# Reading a minibinder interface, swap by swap

The surface this binder covers is a largely helical patch of hydrophobic side chains, bordered by glutamates, arginines and exposed backbone. It belongs to the anaerobic benzoate catabolism transcriptional regulator of an unclassified Clostridium.

Target sequence: MVKLQNKKNNSNSKLGEFLNNKRILKGVSLKDVEHATGISASYINRLEKGNRMNPSMEYILRLCRYFEIPISTIIKFFPETSEENNCDNVNNLLINNQIFFANEKASDDVKVSLQRIFKILEENIVAKQPKSILYAQLIEEVDNLIDEVNKSA

Starting binder, 66 residues with three helices: SERARFYRRFLERWVRTPKGREWERNLTMSDAAFRAFLRALRREQAAFEEEMRRRRRRGDDDDDDD

The predicted pose of the binder on its target:
């Protein structure tokens, strides 16, 4: 088991690994692919390693043509049409889920205290308040959180 | 992402066309057919990107009609 490979759910990494395997099976170098496709060897290398967040679809299709990959195979690396359940604001995530905090199941009061802390942080990012005001507010809410955790103990 | 969903829908539609099915069977296509496929992608991608810019602009500046 290789602990260095803990990021296995990166869709760009899965597509890159697939393309790398195709290149290895075809027995060609990155330079050979560059010559055939017009895509720089550096770009192909970063794509294969999953280091391109928004890879060019046109480049991916040139590689598919070169490696003779069915488009139906590439479709599998793109998310299905429904992704609404994996992005919500932090306050909803706290309210709607049971969580552990400080090795204990968080009470409703602990959750409310965490929500206040997140709200202070978000408001100061948007409004760009002086940091002294931010720190005073955070210190007070951190003390409140500690008190609520200790009450639950 | 919306971008990944756009690509998936475009590719799914393409593989159902006669030329897309030909690619799936033969794993190749002529240079002319491939260039036409890329032109279709570029056209739809540009429309998608323009729509995303309009949504961000309306959300940032104003929701007035202009």
């Amino acid at each position: 088991m290789v602990k260095l490979q803990n990021k296995k759910n990166n869709s760009n990494s899965k597509l890159g690994e697939f393309l790398n395997n195709k290149r290895i099976l075809k027995g060609v170098s990155l330079k050979d692919v560059e010559h055939a496709t017009g895509i720089s060897a550096s770009y192909i290398n970063r794509l294969e390693k999953g280091n391109r967040m928004n890879p060019s679809m046109e480049y991916i299709l040139r590689l598919c043509r070169y490696f003779e990959i069915p488009i139906s195979t590439i479709i599998k690396f793109f998310p299905e049409t429904s992704e609404e359940n994996n992005c919500d604001n932090v306050n909803n995530l706290l309210i709607n889920n049971q969580i552990f905090f400080a090795n204990e199941k968080a009470s409703d009061d602990v959750k409310v205290s965490l929500q206040r802390i997140f709200k202070i942080l978000e408001e100061n990012i948007v409004a760009k308040q002086p940091k002294s005001i931010l720190y005073a507010q955070l210190i007070e809410e951190v003390d409140n959180l500690i008190d609520e955790v200790n009450k639950s103990a | 992402s919306e971008r990944a969903r756009f690509y998936r829908r475009f590719l799914e539609r393409w593989v159902r066309t006669p030329k897309g099915r030909e690619w799936e069977r033969n794993l190749t296509m002529s240079d002319a057919a491939f260039r036409a496929f890329l032109r279709a992608l570029r056209r739809e991608q540009a429309a998608f990107e323009e729509e995303m810019r309009r949504r961000r602009r309306r959300g940032d500046d104003d929701d007035d009609d202009d």

All structures here are computed, so every effect on binding is a prediction, not a measurement. Each mutant is made from the running best, initially the starting binder, and compared with it. Swaps always name binder residues.

## E24D/F34M/L38K

Binder E24 hydrogen-bonds to target I71 and S72, F34 lies against target L61, R62 and R65, and L38 meets target E58 and L61. What follows from a shorter acid, a methionine and a lysine?

Prediction: Binding is predicted to weaken greatly. D24 keeps the hydrogen bonds, but M34 loses target R62. K38 leaves target L61 and pairs with E58, whose salt bridge to binder R42 disappears. Poorer packing along helix 3 is the likely cost.

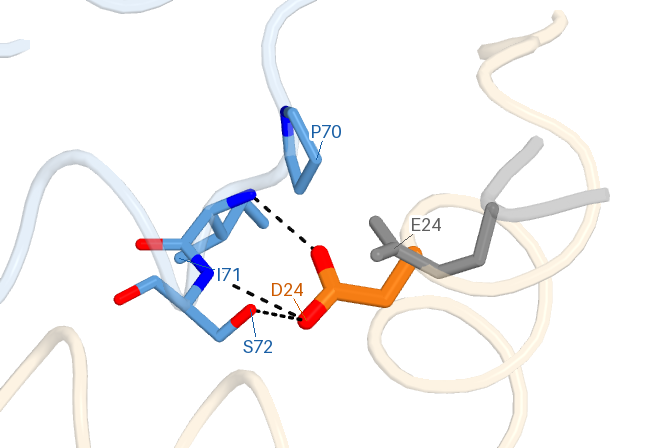
E24D beside target P70, I71 and S72, with the old side chain gray, the new one orange and target residues blue. Throughout, dashed lines are the polar contacts of just the one model drawn; the description keeps to bonds found in a majority of the models.

## Y7F/R8V/D31W

Binder Y7 rests on target M57 and F78. R8 stretches across target I75 and F78 through E80, bonding to the F78 backbone, and D31 pairs with target R65. Can more hydrophobic residues stand in?

Prediction: The set is computed to be highly unfavorable, and no reliable bound arrangement emerges. Valine cannot reproduce arginine's side-chain hydrogen bonding, nor tryptophan a salt bridge, so either loss may matter.

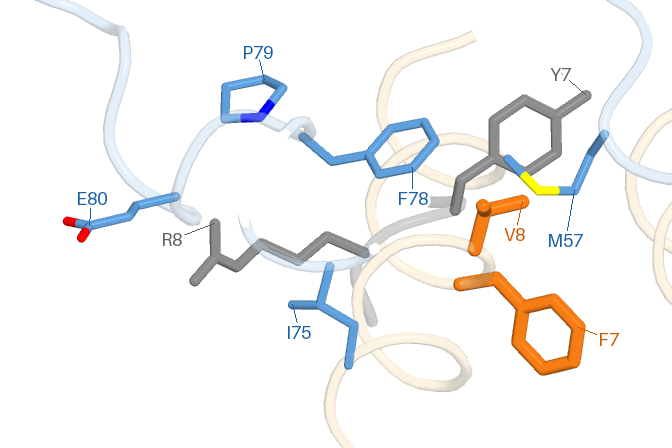
R8V and Y7F overlaid on the earlier pose, near target M57, I75 and F78.

## R5N/W23F/L41T

Binder R5 touches target T81, and L41 touches target M57. W23 sits among target C64, R65 and I71 and hydrogen-bonds to the I69 backbone. How do smaller residues fare?

Prediction: They are predicted to weaken binding. N5 bonds to target T81 and T41 adds target L61, but F23 loses target C64 and the backbone bond. The missing indole NH plausibly contributes.

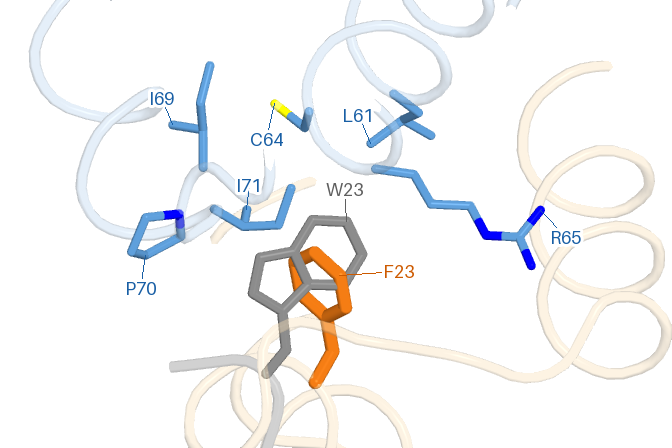
W23F with target C64, R65, I69 and I71.

## L11V/F37W/L41M

Binder L11 nestles against target I71, I75 and F78, while F37 meets target L61 and L41 meets target M57. What if bulk moves from helix 1 to helix 3?

Prediction: This is computed to be strongly unfavorable. W37 and M41 reach more of the target, yet binder V11 and R8 stop packing against target F78, and binder V15 loses target I71 and I75. Helix 1 may sit less snugly.

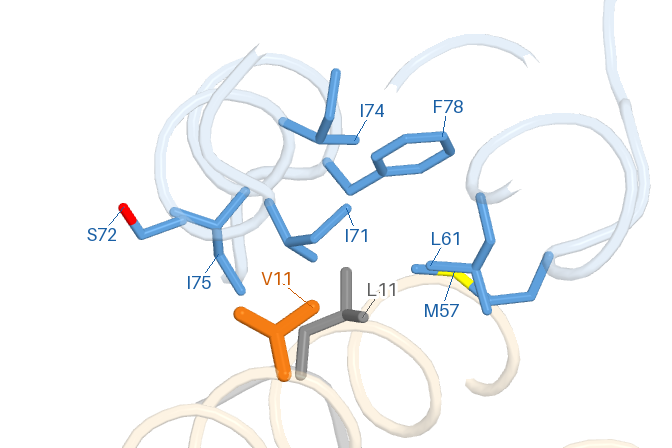
L11V facing target I71, I75 and F78.

## R8Y/L11F/V15L/L41S

Binder R8 bonds to the target F78 backbone, L11 and V15 share target I71 and I75, and L41 touches target M57. What do two rings, a leucine and a serine bring?

Prediction: Computed binding is about the same, and the running best stays. F11 extends to target I60 and L61, L15 trades target I75 for S72, and S41 keeps target M57. Y8 lacks the backbone bond, so gains and losses may cancel.

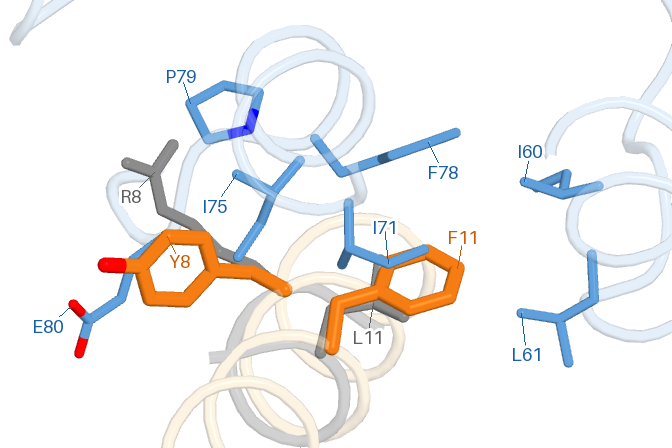
L11F and R8Y among target I60, L61, I75, F78 and E80.

## R3Y/L27F/M29E

Binder R3 grazes target N54. In the loop, L27 contacts target E68 and P70, and the M29 backbone bonds to target R65. How are two aromatics and an acid received?

Prediction: The mutant is predicted to weaken binding sharply. Y3 settles against target N54, F27 adds target I69, and E29 retains the backbone bond. These contacts do not explain the decline.

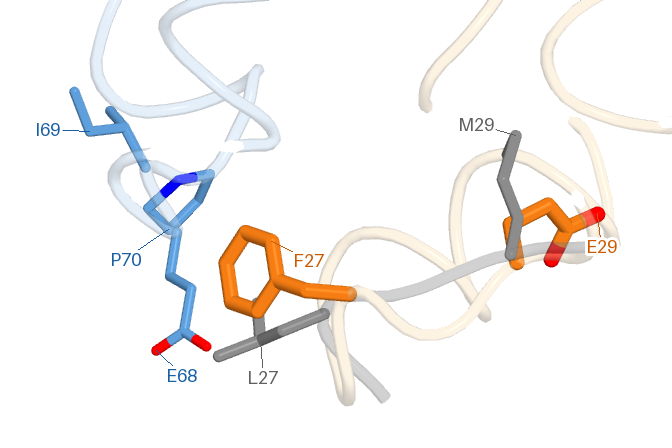
L27F and M29E near target E68, I69 and P70, with the old binder overlaid on the new pose.

## Y7W/V15A/L27G/R42Q

Binder Y7 covers target M57 and F78, V15 target I71 and I75, and L27 target E68 and P70. R42 forms a salt bridge with target E58. What happens when the first grows and the others shrink?

Prediction: The combination is computed to be unfavorable. W7 keeps its partners, but A15 loses target I75, G27 only skims the surface, and Q42 replaces the salt bridge with a hydrogen bond. Several small losses probably add up.

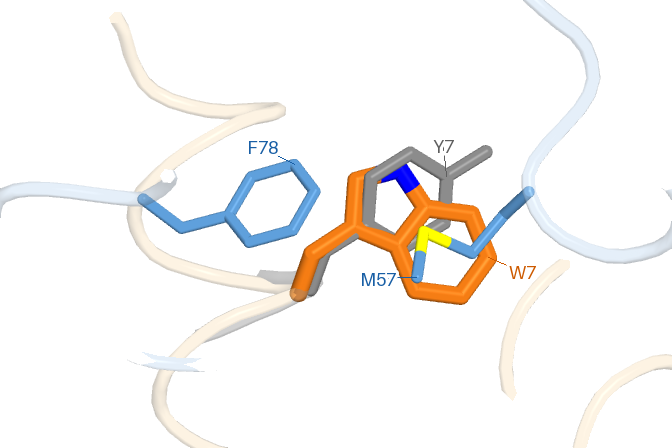
Y7W against target M57 and F78.

## R9Y/E12L/M29I

Binder R9 has no lasting target contact, E12 lies on target I75, and M29 bonds through its backbone to target R65. Where do tyrosine, leucine and isoleucine lead?

Prediction: They are predicted to strengthen binding, and this mutant becomes the running best. L12 offers target I75 a nonpolar partner in place of an acid, while I29 keeps the backbone bond and adds packing against target R65. Either could help. Y9 finds no steady partner.

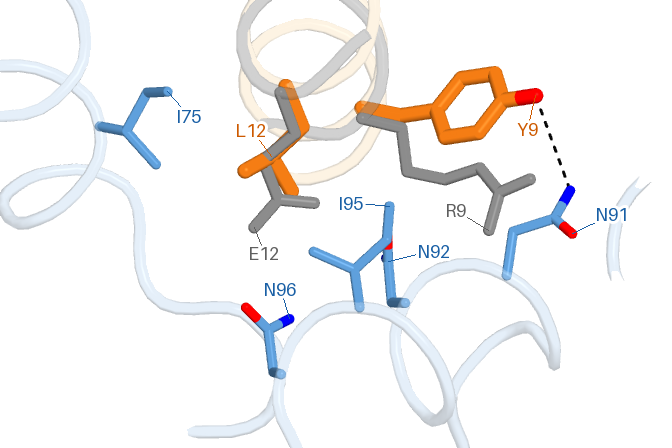
E12L and R9Y with target I75, N92 and I95, the old binder overlaid on the new pose.

## Y9R/V15L/E24N/F37L

Binder Y9 lacks a regular partner, V15 touches target I71 and I75, E24 bonds to target I71 and S72, and F37 meets target L61. Does changing all four shift the balance?

Prediction: Predicted binding is essentially unchanged, so the swaps are not kept. R9 pairs with target E80, L15 moves from target I75 to S72, N24 preserves the hydrogen bonds, and L37 still meets target L61. Binder W23 loses its bond to target I69, perhaps offsetting the new salt bridge.

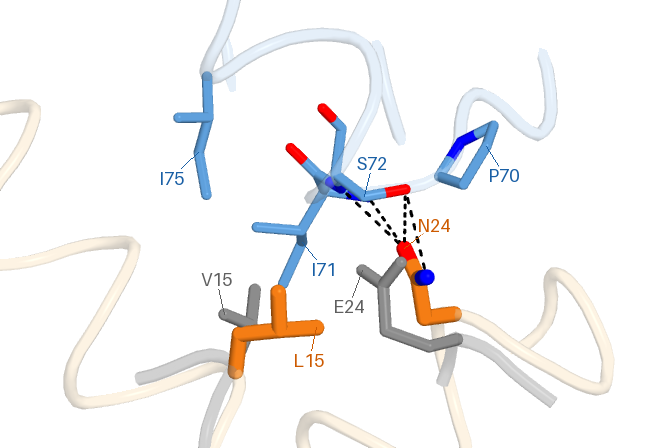
E24N and V15L near target P70, I71, S72 and I75, with the old binder overlaid on the new pose.

## Y7I/R8H/E24D/L38M

Binder Y7 lies on target M57 and F78, and R8 now bonds to the target backbone at I75 and F78. E24 holds target I71 and S72, and L38 touches target E58 and L61. Will the replacements do the same work?

Prediction: Together they are predicted to weaken binding. I7, D24 and M38 keep their partners, whereas H8 loses target I75 and the packing against F78, though its F78 hydrogen bond survives. Histidine's shorter reach is a reasonable suspect.

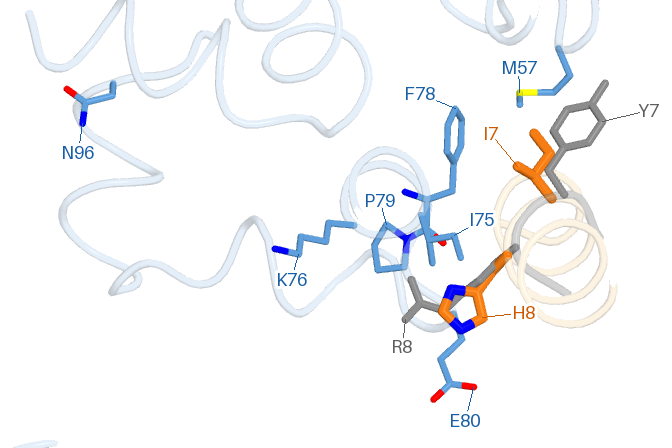
R8H and Y7I beside target M57, I75, F78, P79 and E80.

## Y9R/F37L/D61I

Binder F37 contacts target L61, while neither Y9 nor the binder's tail residue D61 steadily engages the target. What comes of restoring arginine, trimming the ring and removing an acid?

Prediction: The result is computed to be favorable and becomes the running best. L37 keeps target L61, R9 merely brushes target E80, and binder I61 has no settled contact. The contacts offer no clear reason, although added positive charge might suit the target's nearby acids.

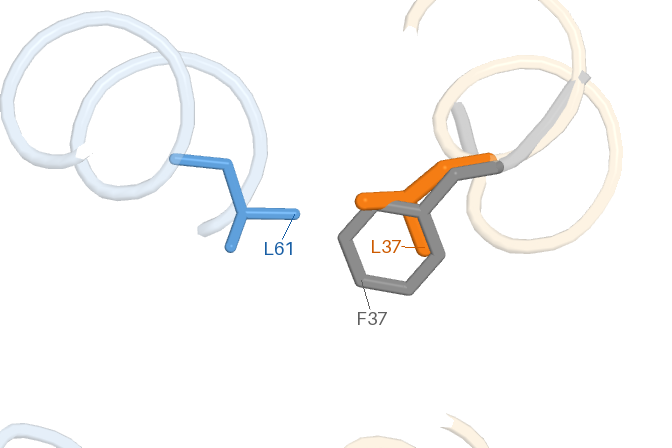
F37L next to target L61.

## Y7R/L11N/L12K/L27I

Between them, binder Y7, L11 and L12 cover target M57, I71, I75 and F78, and L27 rests on target P70. How does a more polar helix 1 behave, alongside an isoleucine in the loop?

Prediction: Binding is predicted to weaken severely, with no dependable placement of the binder. Burying charged and polar groups against hydrophobic residues probably costs them their water without supplying new partners.

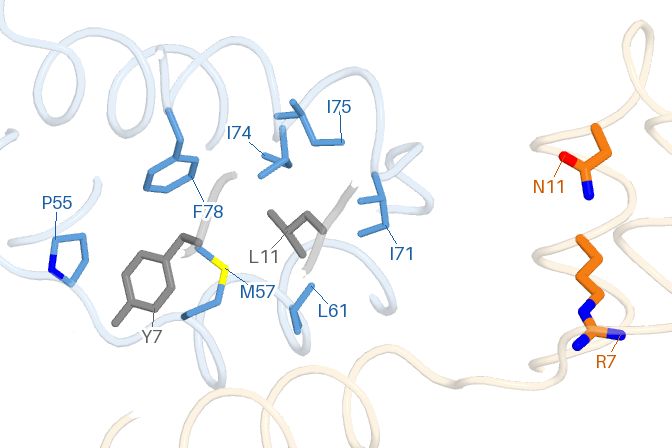
L11N and Y7R overlaid on the earlier pose, by target M57, I71, I75 and F78.

## R8H/S30Y/D31E

Binder R8 bonds to the target I75 and F78 backbones. S30 lightly touches target R65, with which binder D31 forms a salt bridge. What do two rings and a longer acid do?

Prediction: These swaps are computed to be very unfavorable, and the bound geometry is uncertain. R8H again accompanies a decline, but crowding near target R65 could also contribute.

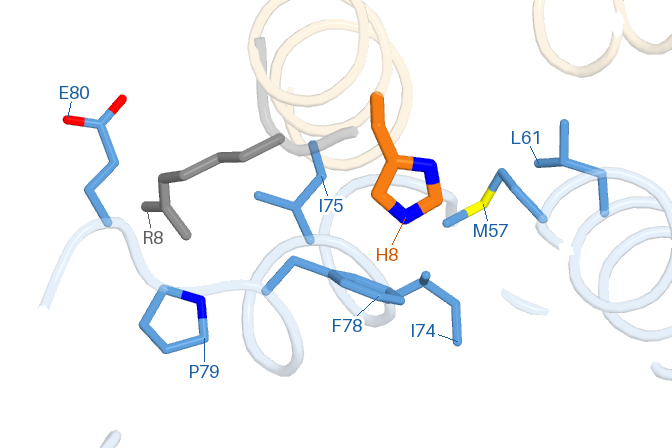
R8H overlaid on the earlier pose, near target I75, F78, P79 and E80.

## Y7M/R8I/E24M

Binder Y7 contacts target M57 and F78. R8 hydrogen-bonds to target I75 and F78, and E24 to target I71 and S72. Can nonpolar packing serve at these sites?

Prediction: A large weakening of binding is predicted, without a trustworthy model of the complex. Isoleucine and methionine side chains cannot reproduce those bonds, which may help fix the binder's orientation.

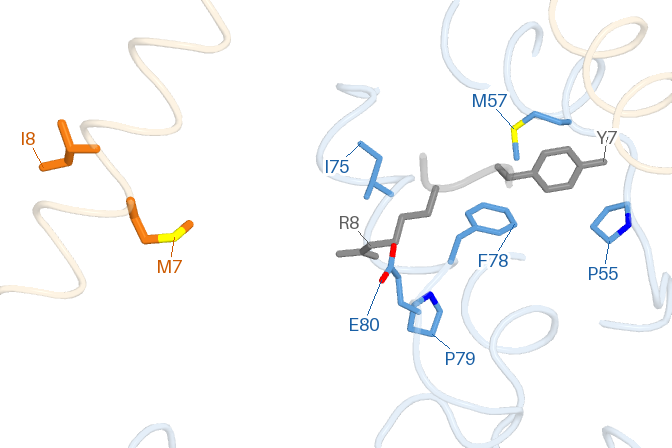
R8I and Y7M overlaid on the earlier pose, with target M57, I75 and F78.

## R5H/Y7L/E24R/L37A

Binder R5 just reaches target E80, Y7 covers target M57 and F78, E24 bonds to target I71 and S72, and L37 meets target L61. What follows a charge reversal plus three smaller residues?

Prediction: The mutant is computed to be markedly unfavorable, and its position on the target is unresolved. Arginine's side chain cannot accept hydrogen bonds from backbone NH groups, a likely problem at position 24. The smaller residues may also leave gaps.

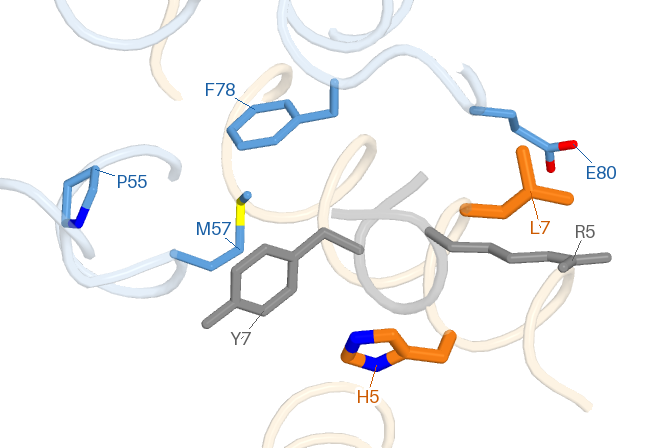
Y7L and R5H overlaid on the earlier pose, beside target P55, M57, F78 and E80.

## L11K/E24Q/L27V

Binder L11 sits among target M57, I71 and I75, E24 bonds to target I71 and S72, and L27 touches target P70. How do lysine, glutamine and valine compare?

Prediction: They are predicted to weaken binding greatly, leaving no convincing docked structure. Since an amide at position 24 is tolerated in an earlier mutant, suspicion falls mainly on lysine's charge in the hydrophobic center, though that swap is not tested alone.

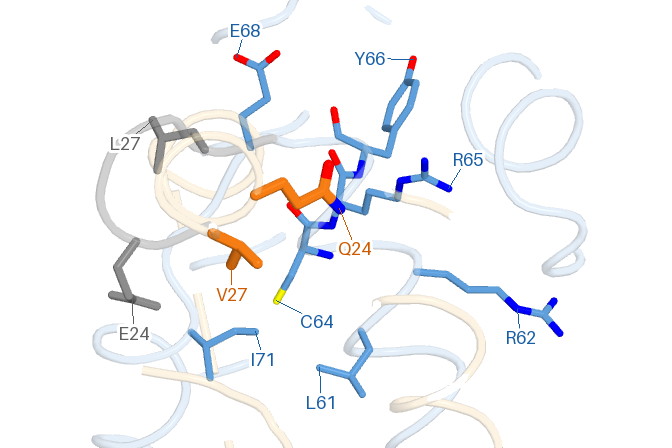
E24Q and L27V overlaid on the earlier pose, near target R65, E68 and I71.

## Y7F/L12E/L27T/I29V

Binder Y7 contacts target M57 and F78, L12 target I75, L27 target P70, and I29 target R65. What is the net effect of dropping a hydroxyl, restoring an acid and trimming the loop residues?

Prediction: The set is computed to be roughly neutral, and the running best stands. F7 reaches target I60 and L61 as well, E12 keeps target I75, and T27 adds target E68, while V29 retains only its backbone bond. Broader packing at position 7 may balance losses elsewhere.

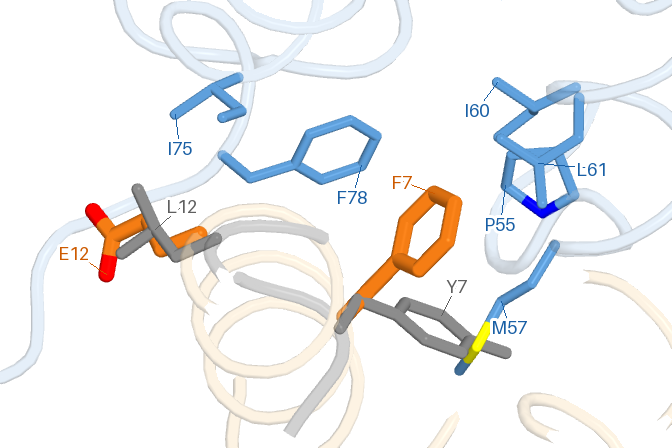
Y7F and L12E among target M57, I60, L61, I75 and F78.

## W14F/E24D/D62T/D66V

Binder W14 grazes target I71, and E24 bonds to target I71 and S72. In the binder's tail, D62 has no stable partner and the D66 backbone bonds to target N54. What results from a smaller ring, a shorter acid and a less charged tail?

Prediction: This mutant is predicted to strengthen binding and becomes the running best. F14 fits against target I71, D24 keeps the hydrogen bonds, and binder L11 regains target F78. Neither new tail residue holds the target. Closer packing or reduced charge repulsion could be responsible; E24D, also present in two unfavorable mutants, cannot be singled out.

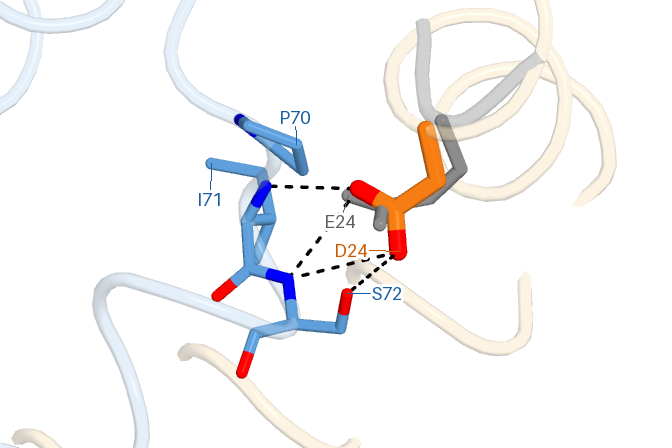
E24D with target P70, I71 and S72.

## The design carrying E12L/W14F/E24D/M29I/F37L/D61I/D62T/D66V

This running best is the best overall, with position 9 back at its original arginine. It is computed to be far more favorable than the start, and its interface is modeled with confidence.

Final binder sequence: SERARFYRRFLLRFVRTPKGREWDRNLTISDAAFRALLRALRREQAAFEEEMRRRRRRGDITDDDV

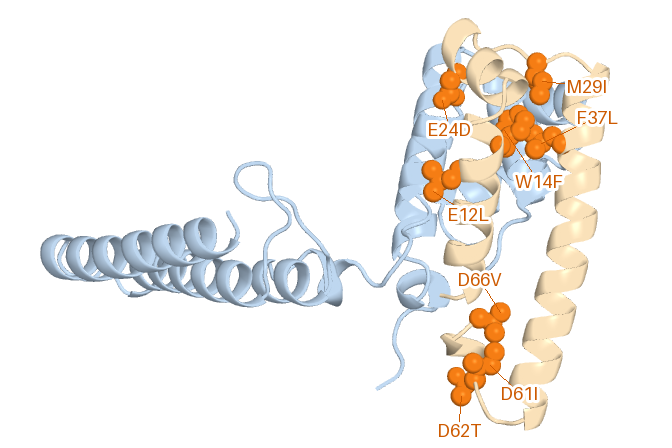
The whole final complex, with the target pale blue, the binder pale orange and side chains that differ from the start as orange spheres.

## What this target asks of a binder

Because swaps always come in groups, preferences at single positions are inferences. The predictions favor a nonpolar face over target M57, L61, I71, I75 and F78. On the binder, that means an aromatic at 7, leucine or possibly phenylalanine at 11, and hydrophobic support from L12, F14, V15, F34, L37 and L38.

Around that face, they favor well-placed polar groups. Binder R8 reaches the target backbone at I75 and F78, and W23 bonds to target I69. Position 24 suits an acceptor for target I71 and S72, with glutamate, aspartate and asparagine all making the bonds. Binder I29 and D31 engage target R65, and binder R42 pairs with target E58. A less acidic tail may also help.

The predictions disfavor mutants that put small or polar residues at 11, histidine or branched aliphatics at 8, or methionine or arginine at 24, as well as those that replace binder W23, D31 or F34. Extra bulk and extra contacts alone do not reliably improve predicted binding.